The target is an SbsA Ig-like domain-containing protein from Brachyspira, and the sequence used here may be just one domain of it. The binding site is a set of strands and adjoining loops, where charged side chains lie among hydrophobic ones.

Target sequence: MTKHINKIIILIVSVFILSCSNKVTNPGNKVTISKRKGTYEGIAIRPTFRMRIMFKLDDQANIIYLERSSGKPVITEDKKINISTDVYSIATEFSFVLESTTYTIQFNSDSEISGGKLLENNSSTGENNNYDLTKIE

The binder is an antibody Fv, with VH and VL each numbered sequentially.

Starting design: VH: QVQLQESGAEVMKPGASVKISCKATGYTFTNSDLEWVKQRPGHGLEWIGEIHLKKGYPYYNEKFKGKATFTADTSSNTAYMQLSSLTSEDSAVYYCARRNGSVFYWGQGTTLTVSS VL: DIELTQSPATLSVTPGDSVSLSCRASQSFRFSMHWYQQKSHESPRLLIKYYKRLASGIPSRFSGSGSGTDFTLSINSVETEDFGMYFCQQSLFFPFTFGGGTKLEIK

Structure prediction before any mutation:
């Protein structure tokens, strides 16, 4: 019984999200997640410290590559993470989990393809980084 | 058109200091980090470091800490590198480069000769 | 520091030959490997970005490939304007590093 209720709740949330998106799906020149495909560079800048992250987003809203200057976590060609089941979503914030780390992408604009911010929170180590994102392709 | 124009060649004596400038045109200066690179025959290209122009934070290759100091004047779109306590090992061509993503776009270079 | 080892140090070729230049990294990474050309008395010029993408204005006889630790710059049918130095660069791990270069020279 709980499994069927959880499926219904997930479906209801998906339909509600789609309904909200449909209310916004005729905004003219709003940017869909599929159009944000490309390569992004994130830099976390502190007075004496730098951390870099690179990731690639495909046109199916998958993170297909992710690499940090400190190594882990990583995504290589044999792994990908979908961040939106709706490739026409015009949301500007998306989250995903990779290993013990939660990533939140915050795009700057819903009407232009531009950079944004990336939040990185590792629940196992307590490591937190805020990256300024630049879309490099 | 994006351009980086470095200051002219310098001839200096050991122990002196020199300040090399890098003036940017054709893009929003603070939207890219600015890189500095040293080239000597037999030593190839060495990354000296970068300055994050929006926040003004320099970041140095450990090899060049104490040798190089980065500053910038955002009102004139000009970055500077000062090299201190010059020795003959500092004789090189010095490039500034803007970094877009992880890719460098280079200035024309400044030749520094340190001789007694 | 990430070491980039370029080989060969010198390639002597005749115009029209096809060549491959190697860059091997001491640590695996995928994306932020770039290739620059430097002709005598000039600054480096971007050829290949992100290991495989041809930079704007670069002839299609240039191409890049690789993954992990092994990266290759290929030139199909070398032209006389192609002679000079070629450097690989990684720009993910601090400090950023360059290969020692490959000199492409006329035979």
């Amino acid at each position: 019984m709980t499994k069927h209720i959880n499926k219904i709740i997930i479906l209801i949330v998906s339909v509600f999200i789609l309904s909200c998106s449909n209310k916004v799906t005729n905004p003219g020149n709003k940017v869909t997640i599929s159009k944000r495909k490309g390569t992004y560079e994130g830099i976390a800048i502190r007075p004496t410290f730098r951390m870099r992250i690179m990731f690639k987003l495909d046109d199916q809203a998958n993170i297909i590559y992710l690499e940090r200057s400190s190594g882990k976590p990583v995504i290589t060609e044999d792994k990908k993470i979908n961040i939106s089941t709706d490739v026409y979503s015009i949301a500007t914030e998306f989250s995903f989990v990779l290993e013990s780390t939660t990533y939140t992408i915050q795009f700057n604009s819903d009407s232009e393809i531009s950079g944004g911010k990336l939040l990185e929170n590792n629940s196992s180590t307590g490591e937190n980084n805020n990256y300024d994102l630049t879309k490099i392709e | 058109q994006v351009q980086l124009q470095e200051s002219g060649a310098e001839v200096m004596k050991p122990g002196a200091s020199v300040k090399i400038s890098c003036k940017a045109t054709g893009y929003t200066f603070t939207n890219s980090d600015l890189e500095w690179v040293k080239q000597r025959p037999g030593h190839g290209l060495e990354w000296i470091g970068e300055i994050h122009l929006k926040k003004g934070y320099p970041y140095y290759n450990e090899k060049f800490k104490g040798k190089a100091t980065f500053t910038a004047d955002t009102s004139s779109n000009t970055a500077y590198m000062q090299l201190s306590s010059l020795t003959s090992e500092d004789s090189a061509v010095y490039y500034c480069a803007r970094r877009n993503g992880s890719v460098f776009y280079w200035g024309q270079g400044t030749t520094l000769t340190v001789s007694s | 520091d990430i070491e980039l080892t370029q080989s060969p140090a010198t390639l002597s070729v005749t115009p029209g030959d096809s060549v491959s230049l190697s860059c091997r990294a001491s640590q695996s990474f995928r994306f932020s490997m770039h290739w620059y050309q430097q002709k005598s008395h000039e600054s480096p010029r971007l050829l290949i970005k992100y290991y495989k993408r041809l930079a704007s204005g670069i002839p299609s006889r240039f191409s890049g490939s690789g993954s992990g630790t092994d990266f290759t710059l290929s030139i199909n049918s070398v032209e006389t304007e192609d002679f000079g130095m070629y450097f690989c660069q990684q720009s993910l791990f601090f400090p950023f590093t360059f290969g020692g270069g490959t000199k492409l020279e006329i035979k």

Nothing here comes from a binding experiment: every structure and every effect is a computed prediction.

At the start, VH meets the target's Ile45 to Arg50 stretch, while VL reaches target Arg52, Met54, Tyr65 to Ser69, and the terminal Ile136 and Glu137. Each design is built on the template, the best sequence so far, and compared with it.

## Design 1: VH Tyr57Lys

The computed result for VH Tyr57Lys is much weaker binding. In the template, this CDR-H2 tyrosine rests against target Ile45, Arg46 and Pro47 and makes a backbone hydrogen bond with target Arg50. The variant has no reliable pose, so its contacts are unknown. Lysine probably suits the spot poorly because it replaces a flat ring with a flexible, positive side chain near arginines.

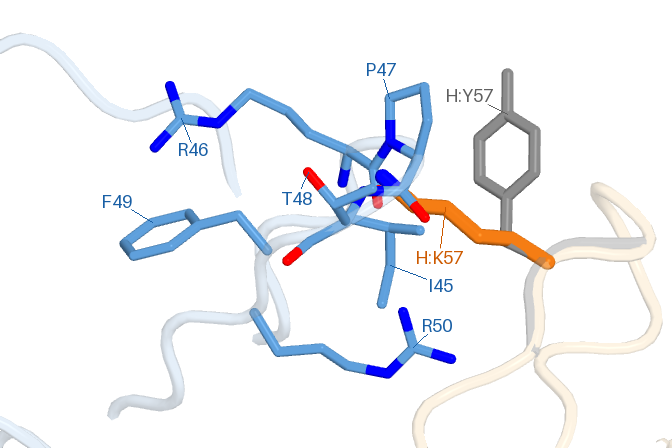
VH Tyr57Lys is overlaid on the template's pose beside target Ile45 to Arg50, with the old side chain gray, the new one orange and target residues blue. In every panel, a dashed line is a polar contact in that particular model; only those that persist from model to model count as bonds in the text.

## Design 2: VH Tyr57Arg/VL Ser91Ala

My read on VH Tyr57Arg/VL Ser91Ala is a large predicted loss in affinity. Again the model cannot place the binder with confidence. VL Ser91, in CDR-L3, has a backbone hydrogen bond with target Arg52, which alanine could in principle keep. The missing tyrosine is the likelier cause, although the pair does not separate the effects.

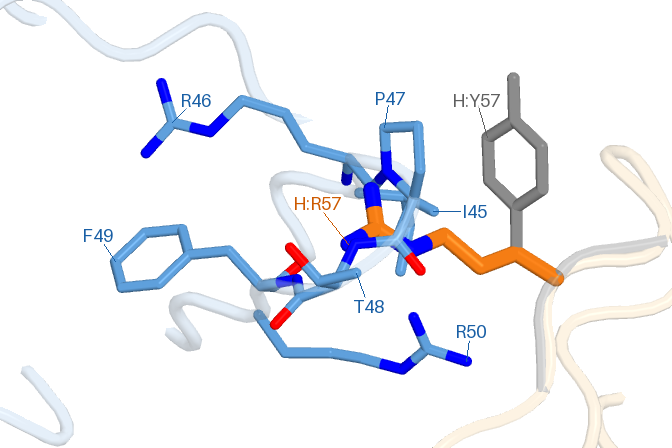
VH Tyr57Arg is overlaid on the template's pose beside target Ile45 to Arg50.

## Design 3: VL Phe29Trp/Phe31Leu

Assuming the binder acquires VL Phe29Trp/Phe31Leu, the complex is expected to be about as stable as before. In CDR-L1, either ring at VL 29 only grazes target Glu67. VL Leu31 keeps the phenylalanine's packing against target Met54 and Tyr65 but no longer reaches Thr39, and VL Arg30 loses its backbone hydrogen bond with target Glu67. A smaller hydrophobic residue seems tolerable here, but the template stays as it is.

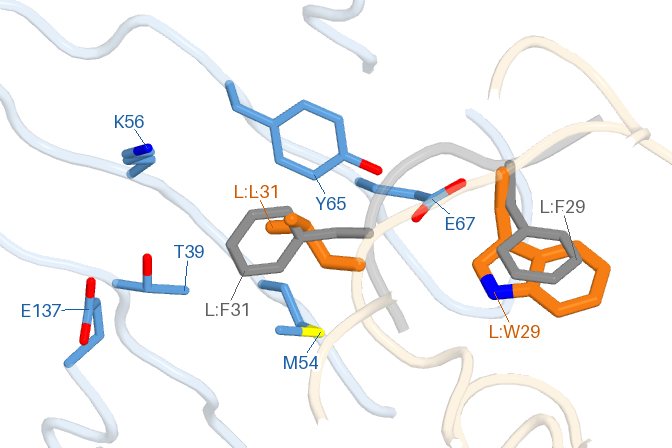
VL Phe29Trp/Phe31Leu is shown with target Thr39, Met54, Tyr65 and Glu67.

## Design 4: VH Pro58Glu

For VH Pro58Glu, predicted binding deteriorates relative to the template. The proline lies at the edge of target Pro47 and Arg50, and the variant gives no dependable pose. Such light contact does not explain the loss. Proline restricts the backbone, so it may help position its neighbors, VH Tyr57 and Tyr59.

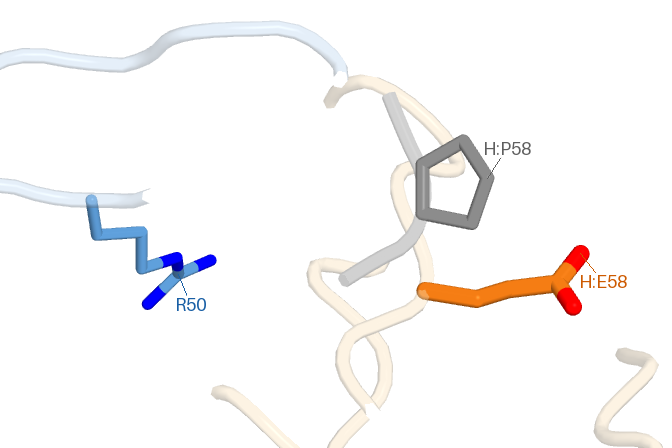
VH Pro58Glu is shown with target Arg50.

## Design 5: VH Tyr59Asn/VL Tyr50Trp

In the VH Tyr59Asn/VL Tyr50Trp variant, modelled recognition of the target is far poorer. VH Tyr59 ordinarily lies against target Arg50, and VL Tyr50, in CDR-L2, against target Ile136. No trustworthy pose emerges for the variant. Asparagine offers little surface to an arginine, and tryptophan may be too bulky, so either could be responsible.

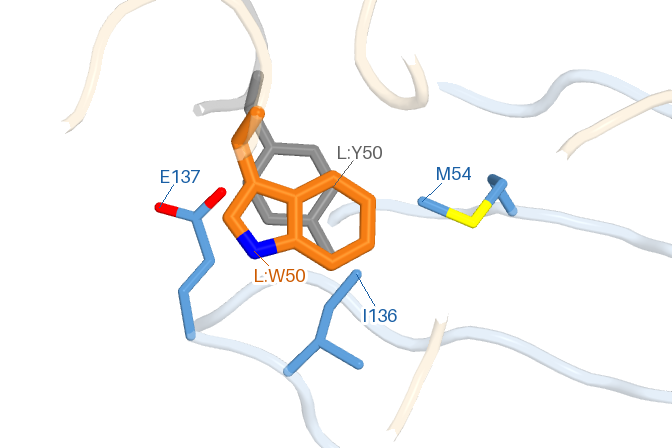
VL Tyr50Trp is shown with target Met54, Ile136 and Glu137.

## Design 6: VH Tyr57Gln/Ser102Tyr

With VH Tyr57Gln/Ser102Tyr applied, binding is predicted to be greatly reduced. The pose is again uncertain. Glutamine is neutral, which suggests that the trouble at VH 57 goes beyond charge to the loss of the ring. However, VH Ser102 in CDR-H3 sits just within reach of target Glu41, Arg52 and Met54, and a tyrosine could crowd them.

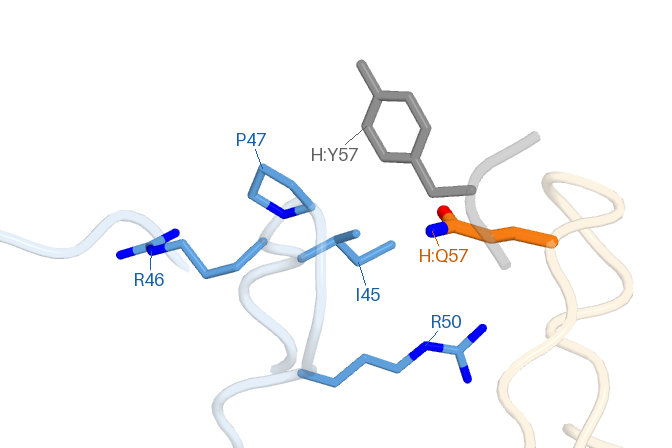
VH Tyr57Gln is shown with target Ile45, Arg46, Pro47 and Arg50.

## Design 7: VL Tyr50His/Arg53Lys

VL Tyr50His/Arg53Lys is computed to give much tighter binding. VL His50 packs against target Ile136, as the tyrosine does. VL Lys53 gives up the arginine's packing and salt bridge with target Glu137 and only brushes Ile136, while VH Arg99 loses its salt bridge with target Glu41. These contact changes do not account for the gain, and neither mutation can be credited alone. Both enter the template.

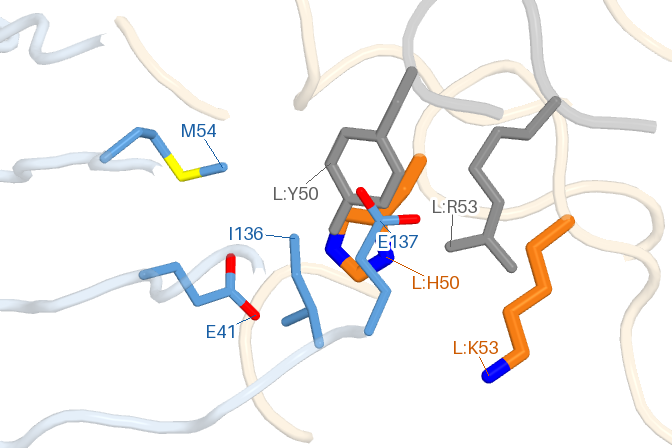
VL Tyr50His/Arg53Lys is shown with target Glu41, Met54, Ile136 and Glu137.

## Design 8: VL Phe93Tyr

My read on VL Phe93Tyr, from the prediction, is a steep drop in affinity. Both rings sit against target Ser69, and the contact that disappears is a distant one, between VH Tyr59 and target Thr48. The local packing offers no clear explanation. Perhaps accommodating the added hydroxyl nudges the whole Fv.

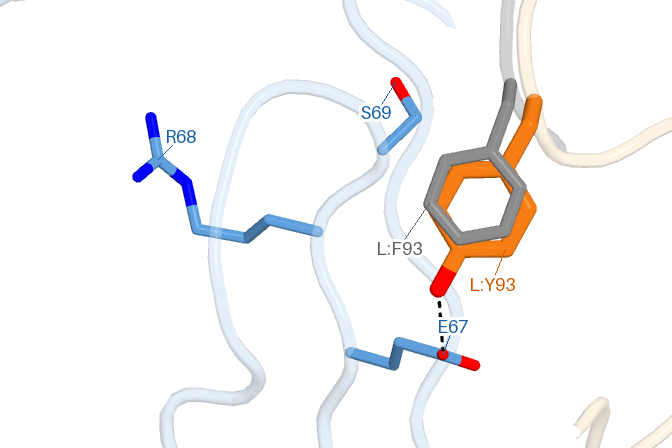
VL Phe93Tyr is shown with target Glu67, Arg68 and Ser69.

## Design 9: VH Gly101Tyr/VL Lys53Leu

If the binder acquires VH Gly101Tyr/VL Lys53Leu, the complex is expected to be far less stable. The CDR-H3 glycine hardly reaches target Glu41 and Arg52, whereas tyrosine lies along target Thr134, Lys135 and Ile136. VL Leu53 moves from the lysine's faint contact with target Ile136 to pack against Glu137. More contact need not help: leucine may cover that carboxylate without offering it a polar partner.

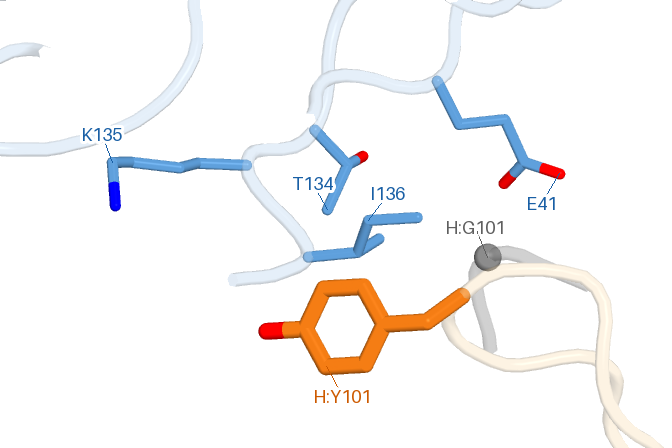
VH Gly101Tyr is shown with target Glu41, Thr134, Lys135 and Ile136.

## Design 10: VH Tyr57Ser/Tyr59Ile

For VH Tyr57Ser/Tyr59Ile, modelled binding falls far below the template's. VH Ser57 retains the backbone hydrogen bond with target Arg50 but loses the packing on Ile45, Arg46 and Pro47. VH Tyr59 by now covers target Thr48, Phe49 and Arg50, and isoleucine keeps only Arg50. The binder shifts, restoring VH Arg99's salt bridge with target Glu41 and taking VL His50 off target Ile136. The broad rings appear to anchor this side of the interface.

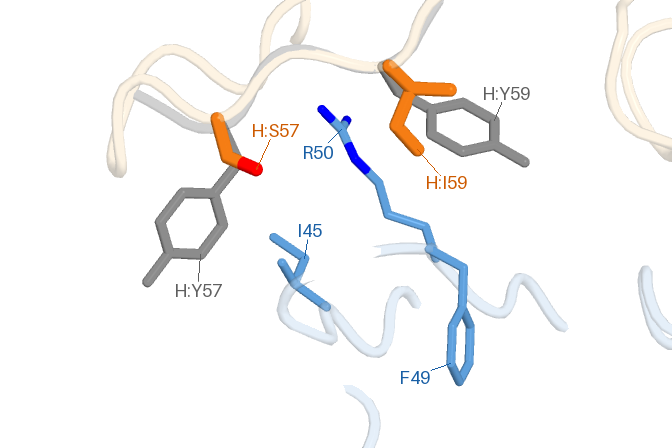
VH Tyr57Ser/Tyr59Ile is shown with target Ile45, Phe49 and Arg50, with the old binder overlaid on the new pose.

## Design 11: VH Ser102His/VL Phe31Asp

In the VH Ser102His/VL Phe31Asp variant, predicted recognition is poorer. VH Ser102 hydrogen-bonds to target Glu41 in this template, whereas histidine packs against target Glu41, Met54 and Ile136 and bonds to Arg52. VL Asp31 trades the ring's packing on target Thr39, Met54 and Tyr65 for a hydrogen bond to Tyr65, and VL Leu92 leaves target Ser69. Putting a charge on a largely hydrophobic patch is a plausible cost, though the histidine may contribute.

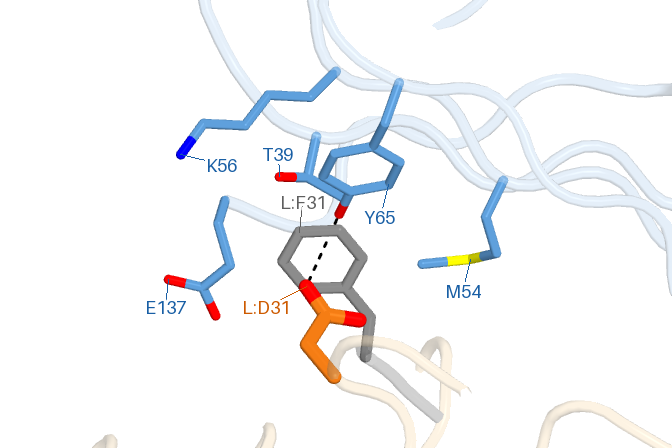
VL Phe31Asp is shown with target Thr39, Met54, Lys56, Tyr65 and Glu137.

## Design 12: VL Leu92Phe

With VL Leu92Phe applied, binding is predicted to be enhanced. Leucine packs against target Glu67 and Ser69, and phenylalanine extends that footprint to Arg52, Ile53, Met54 and Arg68. Nearby, VL Phe31 gains contact with target Ile136 and Glu137, and VL Ser32 forms a hydrogen bond to target Glu41. The ring probably fills space across the strands that leucine leaves open. This single mutation joins the template.

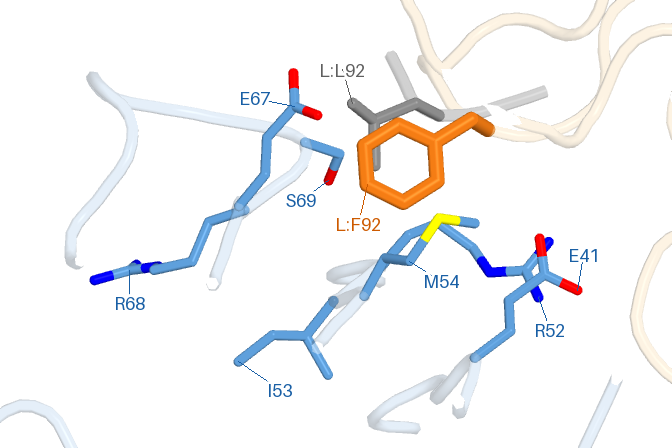
VL Leu92Phe is shown with target Arg52 to Met54 and Glu67 to Ser69.

## Design 13: VH Gly101Asp/VL His50Tyr

The calculation for VH Gly101Asp/VL His50Tyr gives tighter binding. The glycine, which in this template has a backbone hydrogen bond with target Arg52, becomes an aspartate that packs against and hydrogen-bonds to target Thr134. The restored VL Tyr50 keeps the contact with target Ile136 and adds a hydrogen bond to Glu41. VH Ser102 now bonds to target Arg52, and VL Arg30 packs against target Glu67. Well-matched polar partners may explain the gain, which belongs to the pair. Both mutations are carried forward.

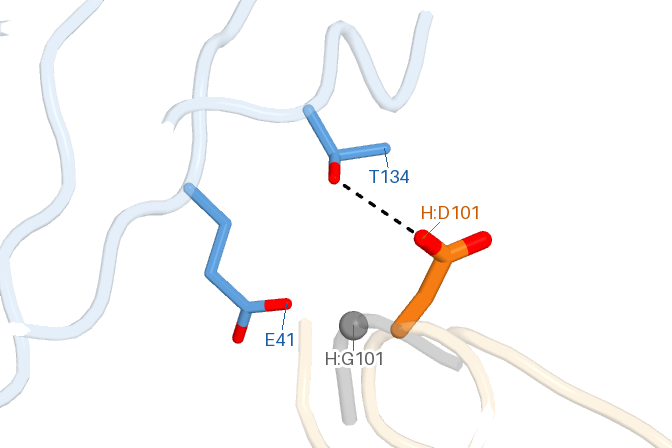
VH Gly101Asp is shown with target Glu41 and Thr134.

## Design 14: VH His52Arg/Ser102Leu

I read VH His52Arg/Ser102Leu as a large loss in predicted affinity. The new CDR-H2 arginine keeps the histidine's contact with target Ile45 and adds a salt bridge to Asp132, and VL Phe96 gains packing on target Arg52. VH Leu102, however, abandons the serine's hydrogen bond to target Arg52 and sits against Glu41. A nonpolar group among these charges may cost more than the salt bridge returns.

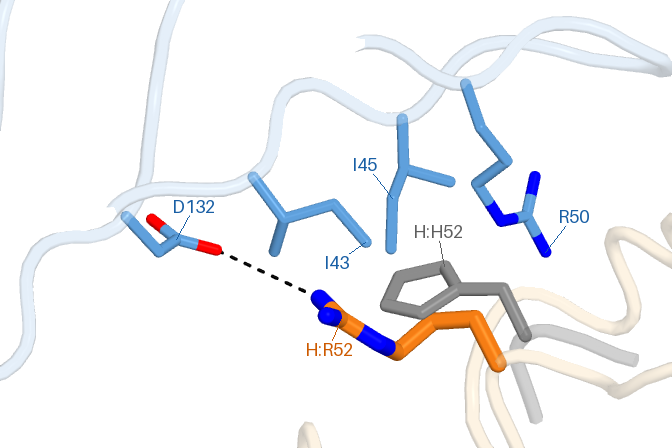
VH His52Arg is shown with target Ile43, Ile45, Arg50 and Asp132.

## Design 15: VH Ser102Asp/VL Ser32Asn

Should the binder acquire VH Ser102Asp/VL Ser32Asn, the modelled complex becomes much less stable. In the template, VH Ser102 hydrogen-bonds to target Arg52 and VL Ser32 to target Glu41. The variant cannot be placed reliably. Both replacements are larger than serine, and the aspartate might also be repelled by target Glu41.

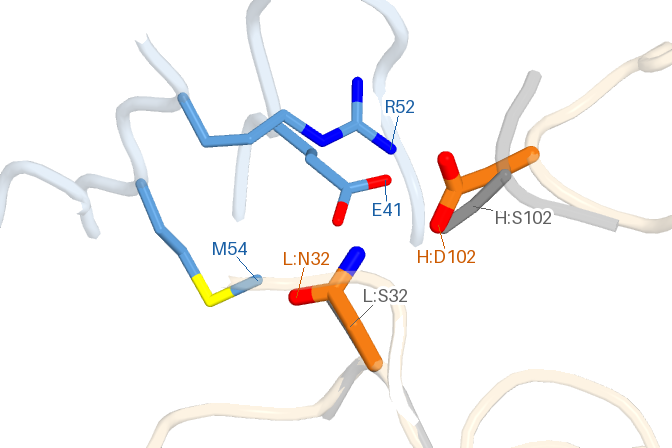
VH Ser102Asp/VL Ser32Asn is overlaid on the template's pose beside target Glu41, Arg52 and Met54.

## Design 16: VH His52Tyr/VL Ser32Phe

For VH His52Tyr/VL Ser32Phe, predicted binding deteriorates sharply. VH Tyr52 meets target Ile45 just as histidine does. VL Phe32 replaces the hydrogen bond to target Glu41 with packing on Glu41, Met54 and Ile136. Meanwhile VH Asp101 loses its hold on target Thr134 and ends up near the like charge of Glu41. The phenylalanine may be disrupting this polar network, although it is not tested alone.

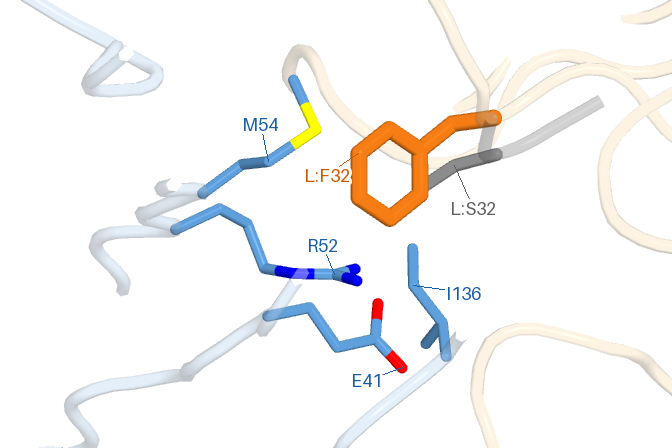
VL Ser32Phe is shown with target Glu41, Arg52, Met54 and Ile136.

## What the target asks of a binder

The best design overall is design 13, which has a confidently modelled interface and is predicted to bind far better than the start. It differs from the start by VH Gly101Asp and VL Arg53Lys/Leu92Phe, with VL 50 back to tyrosine.

Final design: VH: QVQLQESGAEVMKPGASVKISCKATGYTFTNSDLEWVKQRPGHGLEWIGEIHLKKGYPYYNEKFKGKATFTADTSSNTAYMQLSSLTSEDSAVYYCARRNDSVFYWGQGTTLTVSS VL: DIELTQSPATLSVTPGDSVSLSCRASQSFRFSMHWYQQKSHESPRLLIKYYKKLASGIPSRFSGSGSGTDFTLSINSVETEDFGMYFCQQSFFFPFTFGGGTKLEIK

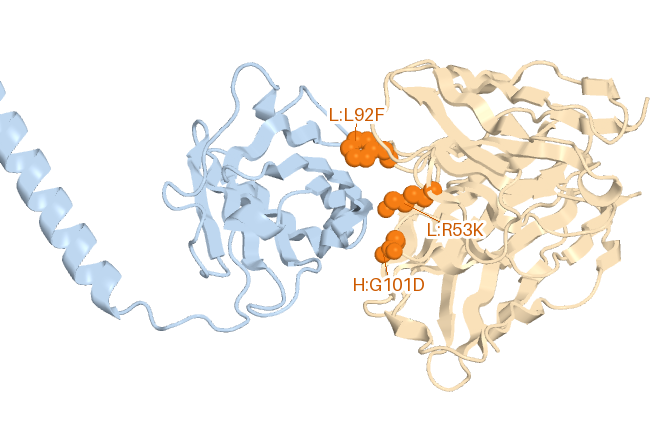
The final complex is shown with the target pale blue, the binder pale orange and the side chains that differ from the start as orange spheres.

The predictions favor aromatic rings across the target's strands and loops. VH Tyr57 and Tyr59 cover target Ile45 to Arg50, with VH Glu50 pairing with that arginine and VH Pro58 perhaps holding the loop in shape. VL Phe92, the only gain traced to a single mutation, spans target Arg52 to Met54 and reaches Arg68 and Ser69, flanked by VL Phe93 and Phe94. A hydrophobic residue seems to suit VL 31, against target Met54.

Around target Glu41, Arg52 and Thr134, they favor hydrogen-bonding side chains: small serines at VH 102 and VL 32, aspartate at VH 101 and tyrosine at VL 50. These preferences are less certain because they come from paired mutations. At the rim, VL Arg30 forms salt bridges with target Glu67 and Glu77, VL Lys52 pairs with target Glu137, and VL Lys53 bonds to the backbone of target Ile136.

The predictions argue against removing the CDR-H2 tyrosines or proline, adding a hydroxyl at VL 93 and, more tentatively, enlarging either serine or putting a charge at VL 31. They also caution against judging a mutation by an extra contact or salt bridge, since several designs gain one while their predicted binding falls.